Nanobody design against a bacterial restriction endonuclease subunit S

Target, restriction endonuclease subunit S (possibly a single domain): MKFKEYLLKDIATITMGQSPKSQFYNEDGKGIEFLQGVRTFGEDFPYFDTYTTKYNRLAHKNSILFSVRAPVGRVNWATKNIAIGRGVASISVKDMVYDRYVYYFFKKMGSFYDKKGECKIFCVNF

Starting nanobody, numbered sequentially like the target: QVQLQESGGGLVQAGGSLRLSCAASGTISSNNFFGWYRQAPGKERELVAGIFDDGSIVYADSVKGRFTISRDNAKNTVYLQMNSLKPEDTAVYYCAVLLIVASPDIVILDYWGQGTQVTVSS

In silico complex, binder last:
């Protein structure tokens, strides 16, 4: 057999974001970098202007940041551990063979997911 | 079914160059990704460079500026031009094709070549 077949859900772990209370947000660099949504996504890498001193959910370094709120399907590469809010999920691909391909696949397909107006394909696969 | 054949490996002095080729046979659907991966003894296999069917390219940081991936769609062949080779580039180099089939689950299919040895002497 010259190929193998993997379900994305079997090789990746998703963490759905969960916003901390707004009283813990700051712009002073206190605590950990925080992403609520796509506002500070770059072409491939986010920048940070918001921090939180408490958080519920974390995207780990080298995971894929995925927007689950409009525009749905925007992706960025997590450059560090990042607190993630309601508008962002983290996709952690277990095998480094596949993580860059999965990132580029979602990057290529991002506008398709946004035109659906929902995260249905994403949520069904996770 | 896709079959892949690598060629172009060998022994080269540090600072030298090699060009790897990967010829694909069989039917390859859209949204494909041709990747060059490498595995040194005792290390995990890592992506070196990849080219998407729309021409988008990714490189590992360790090879940016030294390696160039290209694709000849008429021959269904992908090339890796490796310049300024270092002893750290010594590995078995694998060509792979990755496909995603989305319906309703996202499924990743991978196809692998047999590998070609690249040895860079100091």
């Amino acid at each position: 057999m010259k190929f193998k077949e993997y379900l994305l859900k079997d090789i990746a772990t998703i963490t759905m974001g969960q916003s901390p209370k707004s009283q813990f947000y700051n712009e002073d660099g206190k605590g950990i970098e925080f992403l609520q949504g796509v506002r500070t996504f770059g072409e491939d890498f986010p920048y940070f202007d918001t921090y939180t001193t408490k958080y519920n959910r974390l995207a780990h370094k080298n995971s894929i940041l995925f927007s689950v709120r409009a525009p749905v399907g925007r992706v960025n590469w997590a450059t560090k551990n990042i607190a993630i809010g309601r508008g962002v999920a983290s996709i952690s691909v277990k095998d480094m063979v596949y993580d860059r391909y999965v990132y580029y696949f979602f990057k290529k397909m991002g506008s398709f997911y946004d035109k659906k107006g929902e995260c249905k394909i994403f949520c069904v696969n996770f | 079914q896709v079959q892949l054949q690598e060629s172009g490996g060998g022994l080269v002095q540090a600072g030298g160059s090699l060009r790897l080729s990967c010829a694909a046979s069989g039917t390859i659907s859209s949204n494909n990704f041709f990747g060059w991966y490498r595995q040194a003894p005792g290390k995990e296999r890592e992506l070196v460079a990849g080219i998407f069917d729309d021409g988008s390219i990714v490189y590992a940081d360790s090879v940016k500026g030294r390696f160039t991936i290209s694709r000849d769609n008429a021959k269904n062949t992908v090339y890796l031009q490796m310049n300024s080779l270092k002893p750290e580039d010594t590995a078995v180099y694998y060509c792979a094709v990755l496909l995603i089939v989305a319906s309703p689950d996202i499924v990743i299919l991978d196809y692998w070549g047999q590998g070609t040895q690249v040895t860079v002497s100091s």

All structures and binding outcomes here are computational predictions, not measurements.

1. The first step was V58P/L99I. The binder's V58, in CDR2, rested against target Y104, while L99, in CDR3, only grazed target Y101. The variant underperformed the starting design in silico, so the start remained the baseline. Both new residues kept the old contacts, but the backbone of binder N31 lost its hydrogen bond to target Y101. Proline's rigidity or isoleucine's branching may have shifted the loops.

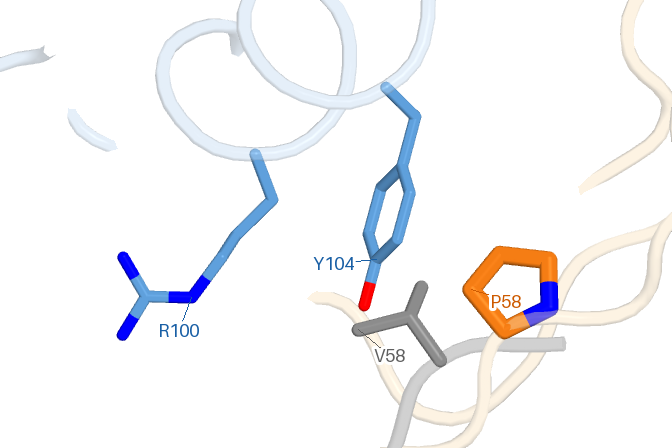
V58P beside target R100 and Y104, with the old side chain gray, the new one orange and target residues blue. Dashes in these pictures mark polar contacts in a single prediction; some don't hold up in repeat predictions, and the text doesn't count them.

2. Next came D54E/L99R. Binder D54, in CDR2, had marginal contact with target K108, as L99 did with target Y101. Predicted binding was essentially unchanged, and the baseline stayed. The longer E54 formed a salt bridge with K108, R99 remained peripheral, and binder I106 reached target F122. However, binder N31 lost its hydrogen bonds to target Y101 and K108, and binder L98 lost contact with target Y98. Gains and losses probably cancelled.

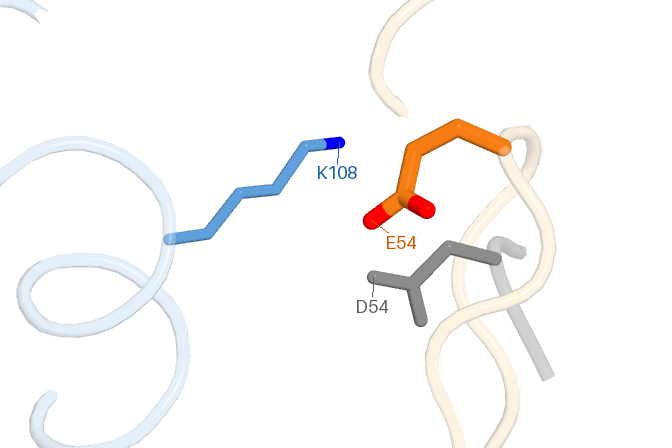
D54E with target K108.

3. I108W/L109M altered the CDR3 stretch that ran along a target strand. Binder I108 paired backbones with target Y6 and leaned on Y98, while L109 lay against target F3 and E5. This variant was predicted to bind far more weakly and was dropped. It had no reliable docked structure. Tryptophan may have been too bulky to fit beside the paired strands, though L109M could also have contributed.

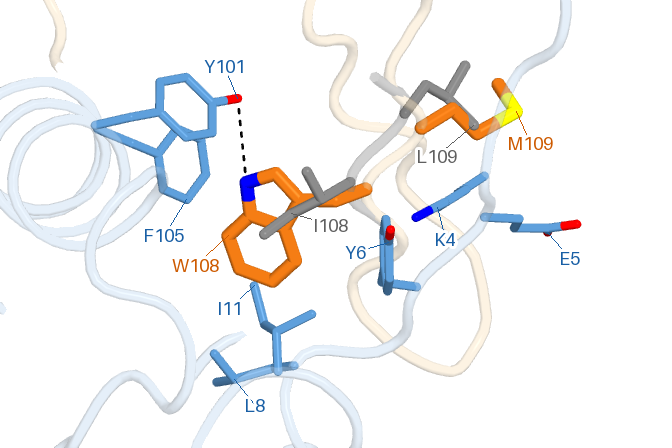
I108W/L109M among target K4, E5, Y6, L8 and Y101.

4. L98Y/Y111F changed binder L98, which sat against the target's Y98 and Y101, and binder Y111, which touched target F3. The pair underperformed the baseline by a wide margin in silico. The complex could not be modelled with confidence. A ring at binder position 98 might have crowded the target's tyrosines, but an effect of removing the Y111 hydroxyl could not be excluded.

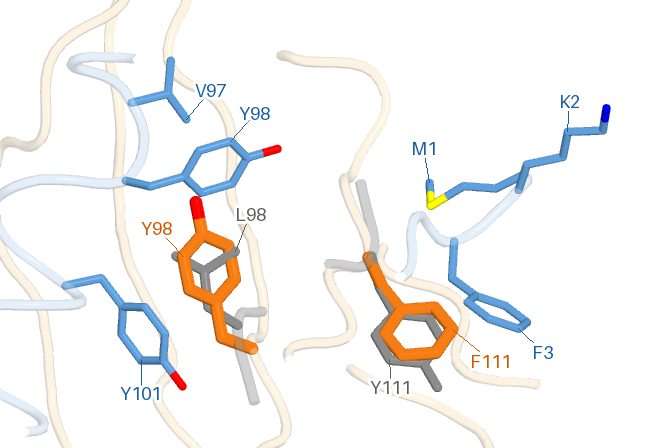
L98Y/Y111F near target F3, V97, Y98 and Y101.

5. In D110P/Y111S, the binder's D110 had been pairing backbones with target K4, using its side chain to hydrogen bond to the K4 backbone and to target Y98, and resting against the Y98 ring. Y111 lay on target F3. Predicted binding was much weaker, with no trustworthy pose. Proline lacks the backbone NH used in strand pairing, and serine cannot cover F3 as a ring does, so either change was a plausible cause.

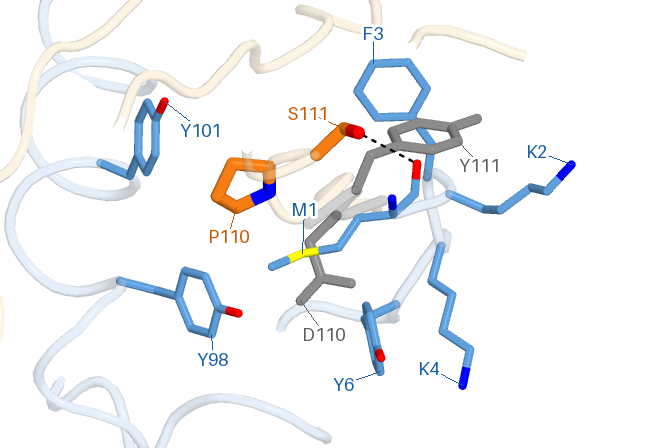
D110P/Y111S with target F3, K4, Y6 and Y98.

6. This step tested I106K/Y111P. Binder I106 paired backbones with target L8, nestled against L8, F106 and N125, and hydrogen bonded to N125 through its backbone. Y111 supplied contact with target F3. The variant badly underperformed in silico and yielded no dependable complex. Putting a charge into a largely hydrophobic site was probably costly, and proline may have distorted the other end of the paired stretch.

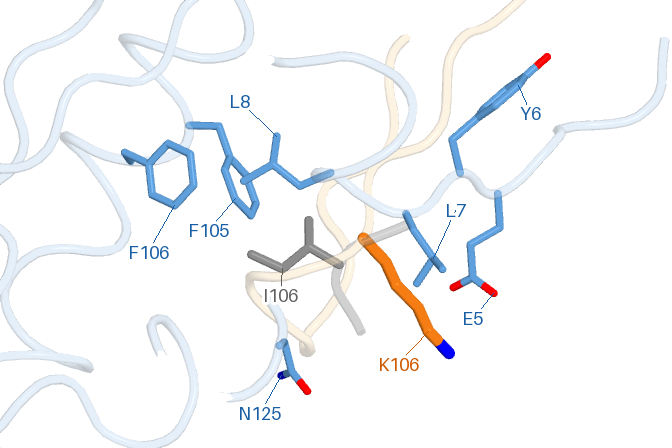
I106K beside target L8, F105, F106 and N125.

7. P104G/D110G put glycines at CDR3 positions. The backbone of binder P104 had hydrogen bonded to target N125, and D110 had engaged target K4 and Y98. The result was predicted to bind more weakly than the baseline. G104 only brushed N125, and G110 kept just the backbone pairing with K4. Binder N31 also lost its hydrogen bonds. New salt bridges from binder D54 to target K108 and binder D105 to target K9 apparently did not offset those losses and the added flexibility.

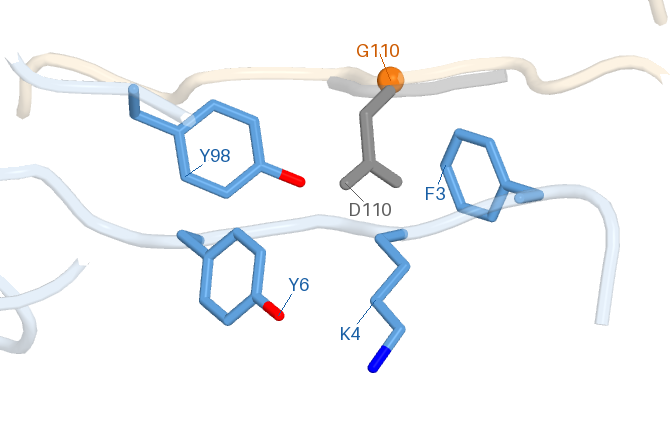
D110G with target F3, K4, Y6 and Y98.

8. With D54Y/P104T, the residues replaced were binder D54, at the fringe of target K108, and P104, whose backbone bonded to target N125. A large drop in predicted binding followed, and no convincing pose emerged. These modest original contacts did not explain so large an effect. Proline may have helped shape the CDR3 turn, or tyrosine may have fitted poorly in CDR2.

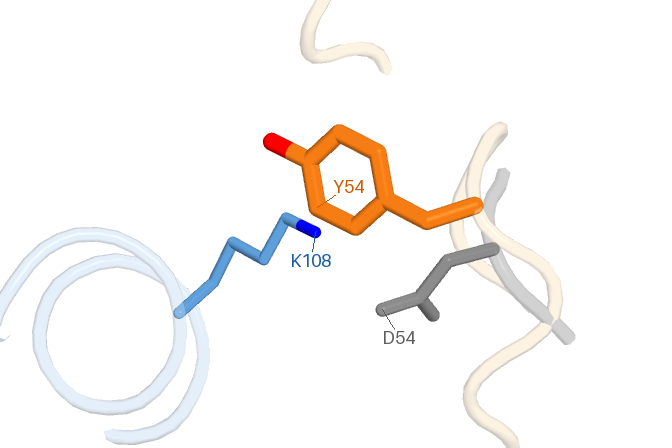
D54Y next to target K108.

9. L98I/D105S involved binder L98, against target Y98 and Y101, and binder D105, against target L7. The design underperformed the baseline severely in silico, leaving no credible structure to inspect. Isoleucine is as hydrophobic as leucine but branches closer to the backbone. Together with step 4, this hinted that shape mattered at binder position 98, although neither step tested that position alone.

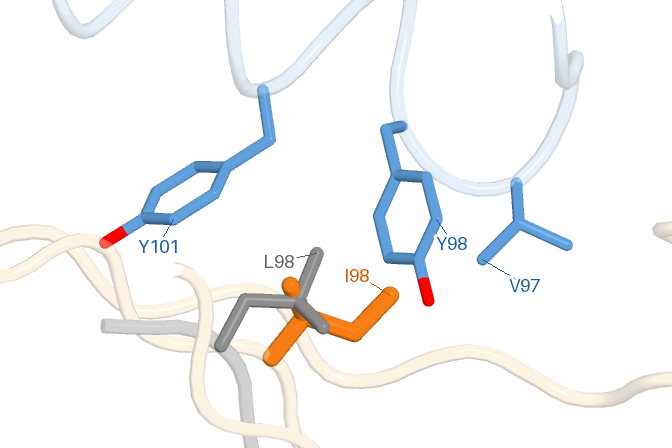
L98I among target V97, Y98 and Y101.

10. L99G/I108Y replaced binder L99, which hardly met target Y101, and I108, which paired with target Y6 and touched Y98. Binding was predicted to be far weaker, and the pose was unresolved. As in step 3, an aromatic residue at binder position 108 may have been too large. Glycine could also have loosened CDR3.

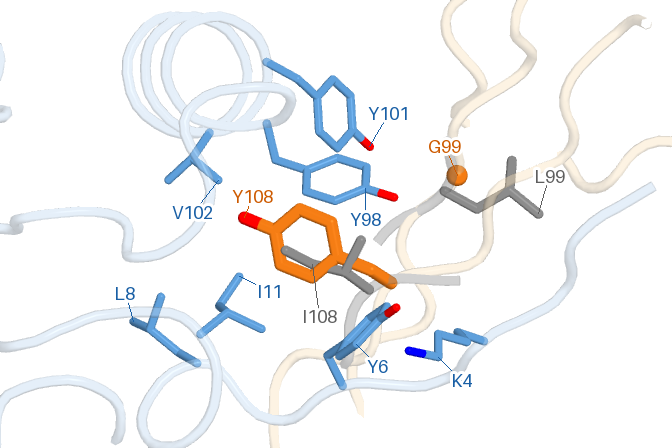
L99G/I108Y near target Y6, L8, I11, Y98 and Y101.

11. Y59N/I108M combined a change at binder Y59, a CDR2 residue without lasting target contact, with another at I108, beside target Y6 and Y98. It underperformed in silico and was not kept. M108 preserved the backbone pairing and spread across target Y6, I11, Y98 and Y101, while binder I106 reached target I121. N59 stayed off the target, and binder N31 lost its bond to Y101. Broader contact did not bring a better prediction, perhaps because methionine is more flexible or because Y59 had supported the nanobody's fold.

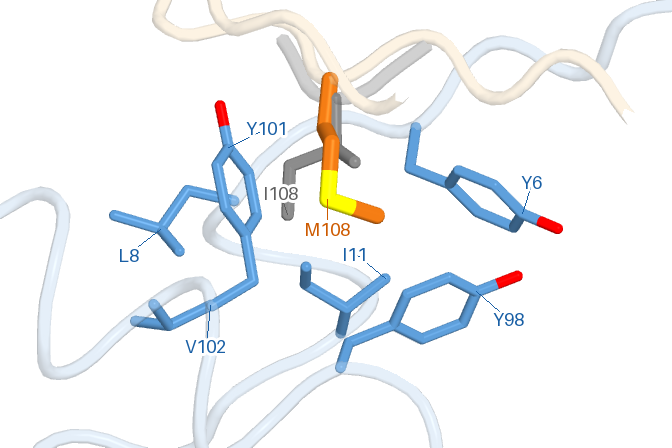
I108M among target Y6, L8, I11, Y98 and Y101.

12. I108M appeared again in I100P/I108M. Binder I100 lay against target Y101 and F105, with a backbone hydrogen bond to Y101, and I108 sat by target Y6 and Y98. The pair was predicted to bind more weakly than the baseline. Its placement was uncertain. Since M108 had allowed a defined complex in step 11, proline disturbing the backbone near Y101 was the likelier reason for that uncertainty.

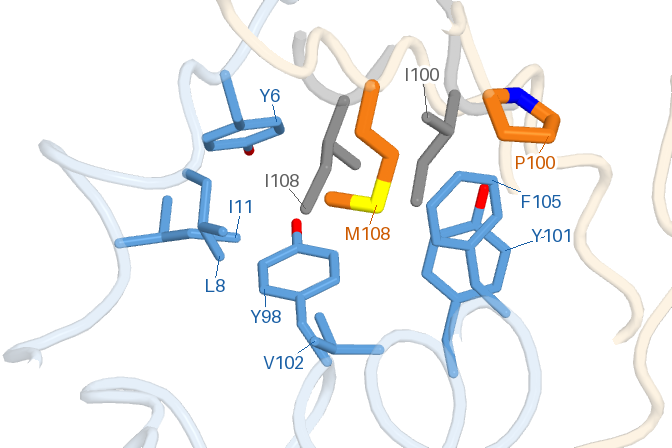
I100P/I108M with target Y6, Y98, Y101 and F105.

13. V58D/D110S returned to binder V58, against target Y104, and D110, bonded to target K4 and Y98. This design outperformed the baseline in silico and replaced it. D58 still touched Y104 and added a salt bridge to target R100. S110 gave up the side-chain bond to the K4 backbone but retained the strand pairing and, unlike glycine in step 7, the hydrogen bond and packing with Y98. The new charge pair was a plausible source of the gain, though the changes were not tested separately.

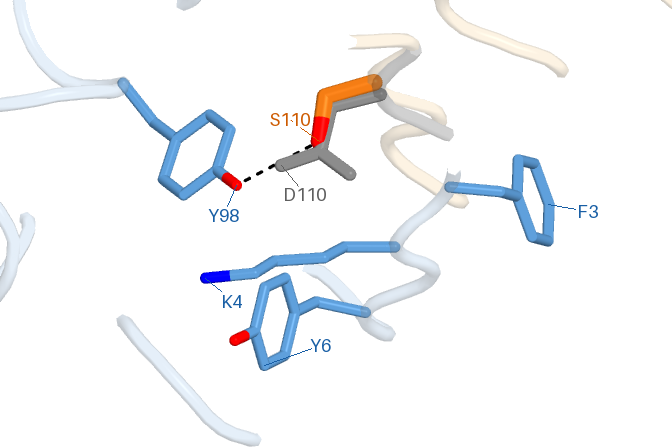
D110S with target F3, K4, Y6 and Y98.

14. On that baseline, L99P/Y111W changed binder L99, at the edge of target Y101, and Y111, against target F3. Predicted binding fell sharply, and no reliable pose was found. Proline could have distorted CDR3 between the contacting residues L98 and I100, or tryptophan could have fitted poorly against F3.

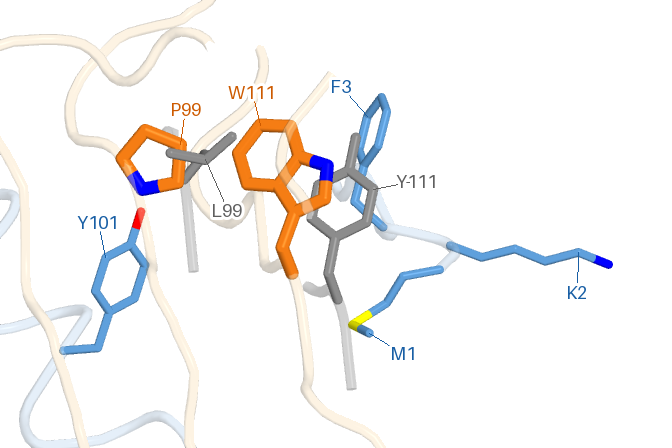
L99P/Y111W near target K2, F3 and Y101.

15. F52T/L99Q swapped hydrophobic residues for polar ones. Binder F52, in CDR2, touched target Y101 and Y104 in the baseline, while L99 only skimmed Y101. The variant was predicted to bind more tightly and became the baseline, carrying D58 and S110 with it. T52 kept contact with Y104 but not Y101, and Q99 remained marginal. Binder S56 now met Y104, and binder I108 met Y101. The smaller threonine may have let the loops settle against the target helix, but glutamine's share was unknown.

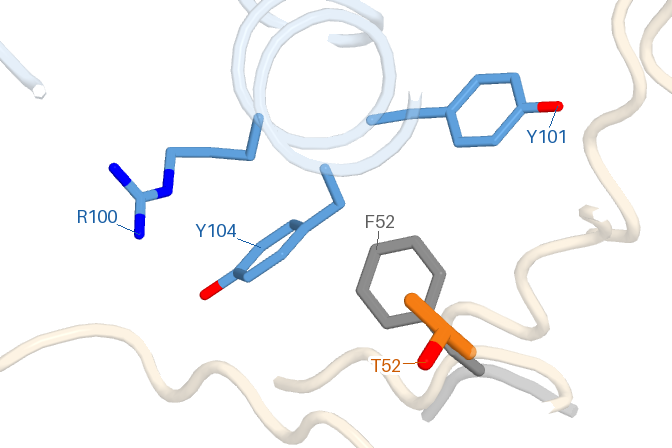
F52T beside target R100, Y101 and Y104.

16. D54S/I108L altered binder D54, still barely in reach of target K108, and I108, which now touched target Y98 and Y101 while pairing with Y6. It performed on a par with the baseline in silico and was not adopted. S54 had no persistent contact, and L108 kept Y6 and Y98 but lost Y101. This suggested that D54 contributed little and that leucine was an acceptable fit at position 108.

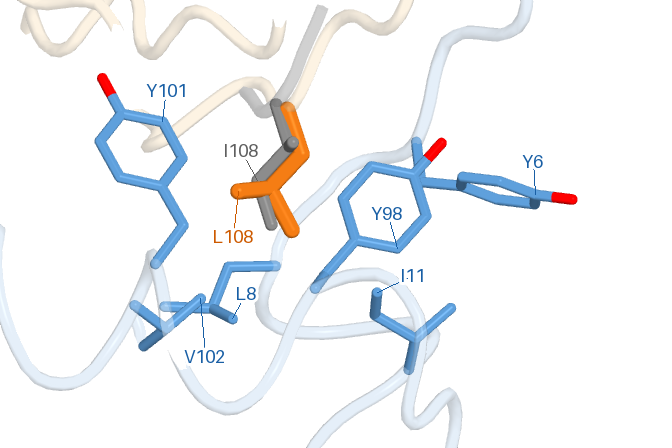
D54S/I108L was modelled here at I108L, beside target Y6, L8, Y98 and Y101.

17. S103H/D105G changed neighbouring CDR3 positions. Binder S103 made no sustained target contact, whereas D105 touched target L7 and, in this baseline, formed a salt bridge with K9. Weaker binding was predicted, so the baseline stood. Neither new residue engaged the target steadily, and binder I108 lost contact with target Y101. Removing the aspartate's interactions seemed the simplest explanation, although histidine may also have altered the turn.

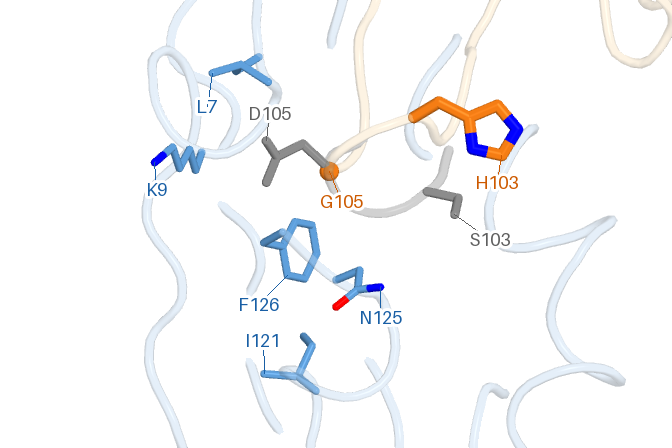
S103H/D105G near target L7, K9, I121 and N125.

18. I100L/I108V made conservative changes at binder I100, against target Y101 and F105, and I108, beside target Y6, Y98 and Y101. The pair underperformed in silico and was set aside. L100 reproduced the old contacts. V108 kept Y6 and Y98 but traded Y101 for target L8. Leucine had also lost Y101 in step 16 without an overall penalty, so that loss alone was not a sufficient explanation. Valine may have underfilled the site, or L100 may have fitted less snugly.

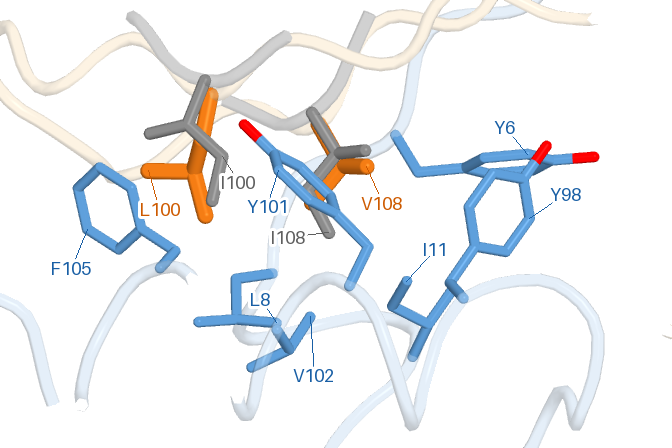
I100L/I108V among target Y6, L8, Y98, Y101 and F105.

The best design was the one from step 15, carrying F52T/V58D/L99Q/D110S. It was predicted to bind far more tightly than the start, with moderate confidence in the modelled interface.

Final sequence: QVQLQESGGGLVQAGGSLRLSCAASGTISSNNFFGWYRQAPGKERELVAGITDDGSIDYADSVKGRFTISRDNAKNTVYLQMNSLKPEDTAVYYCAVLQIVASPDIVILSYWGQGTQVTVSS

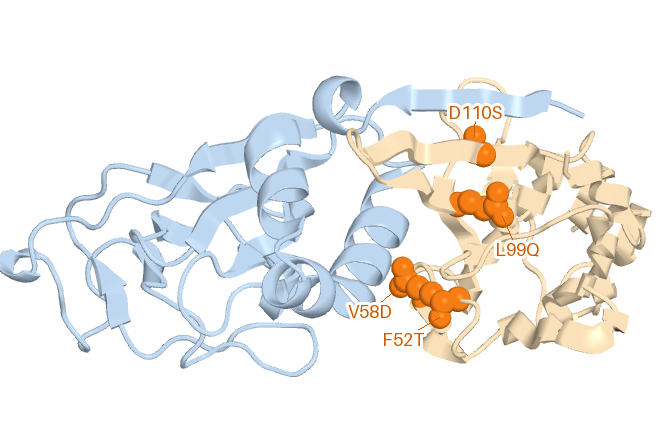
The final complex, with the target pale blue, the binder pale orange and side chains that differ from the start as orange spheres.

For this target, the predictions favored a CDR3 that ran along the N-terminal strand, with binder I106, I108, S110 and W112 pairing backbones with target L8, Y6, K4 and K2. Side chains covered the adjoining hydrophobic surface: binder L98 on target Y98 and Y101, I100 on Y101 and F105, and I106 on L8 and F106. Position 108 suited isoleucine or leucine, and position 110 a small polar residue able to hydrogen bond to target Y98. Binder L109 and Y111 covered target F3, while framework Y37 and W112 met target V97.

Around that core, the predictions favored acidic residues facing the target's basic ones: binder D58 with R100, D53 with K108 and D105 with K9. Binder N31 hydrogen bonded to target Y101 and K108, a small threonine served beside target Y104, and the peripheral position 99 accepted polar side chains.

The changes to avoid were aromatics at binder position 108, a charge at 106, new prolines or glycines in CDR3, and replacements of L98 or Y111. Every step changed two residues, so these preferences remain inferences from paired changes.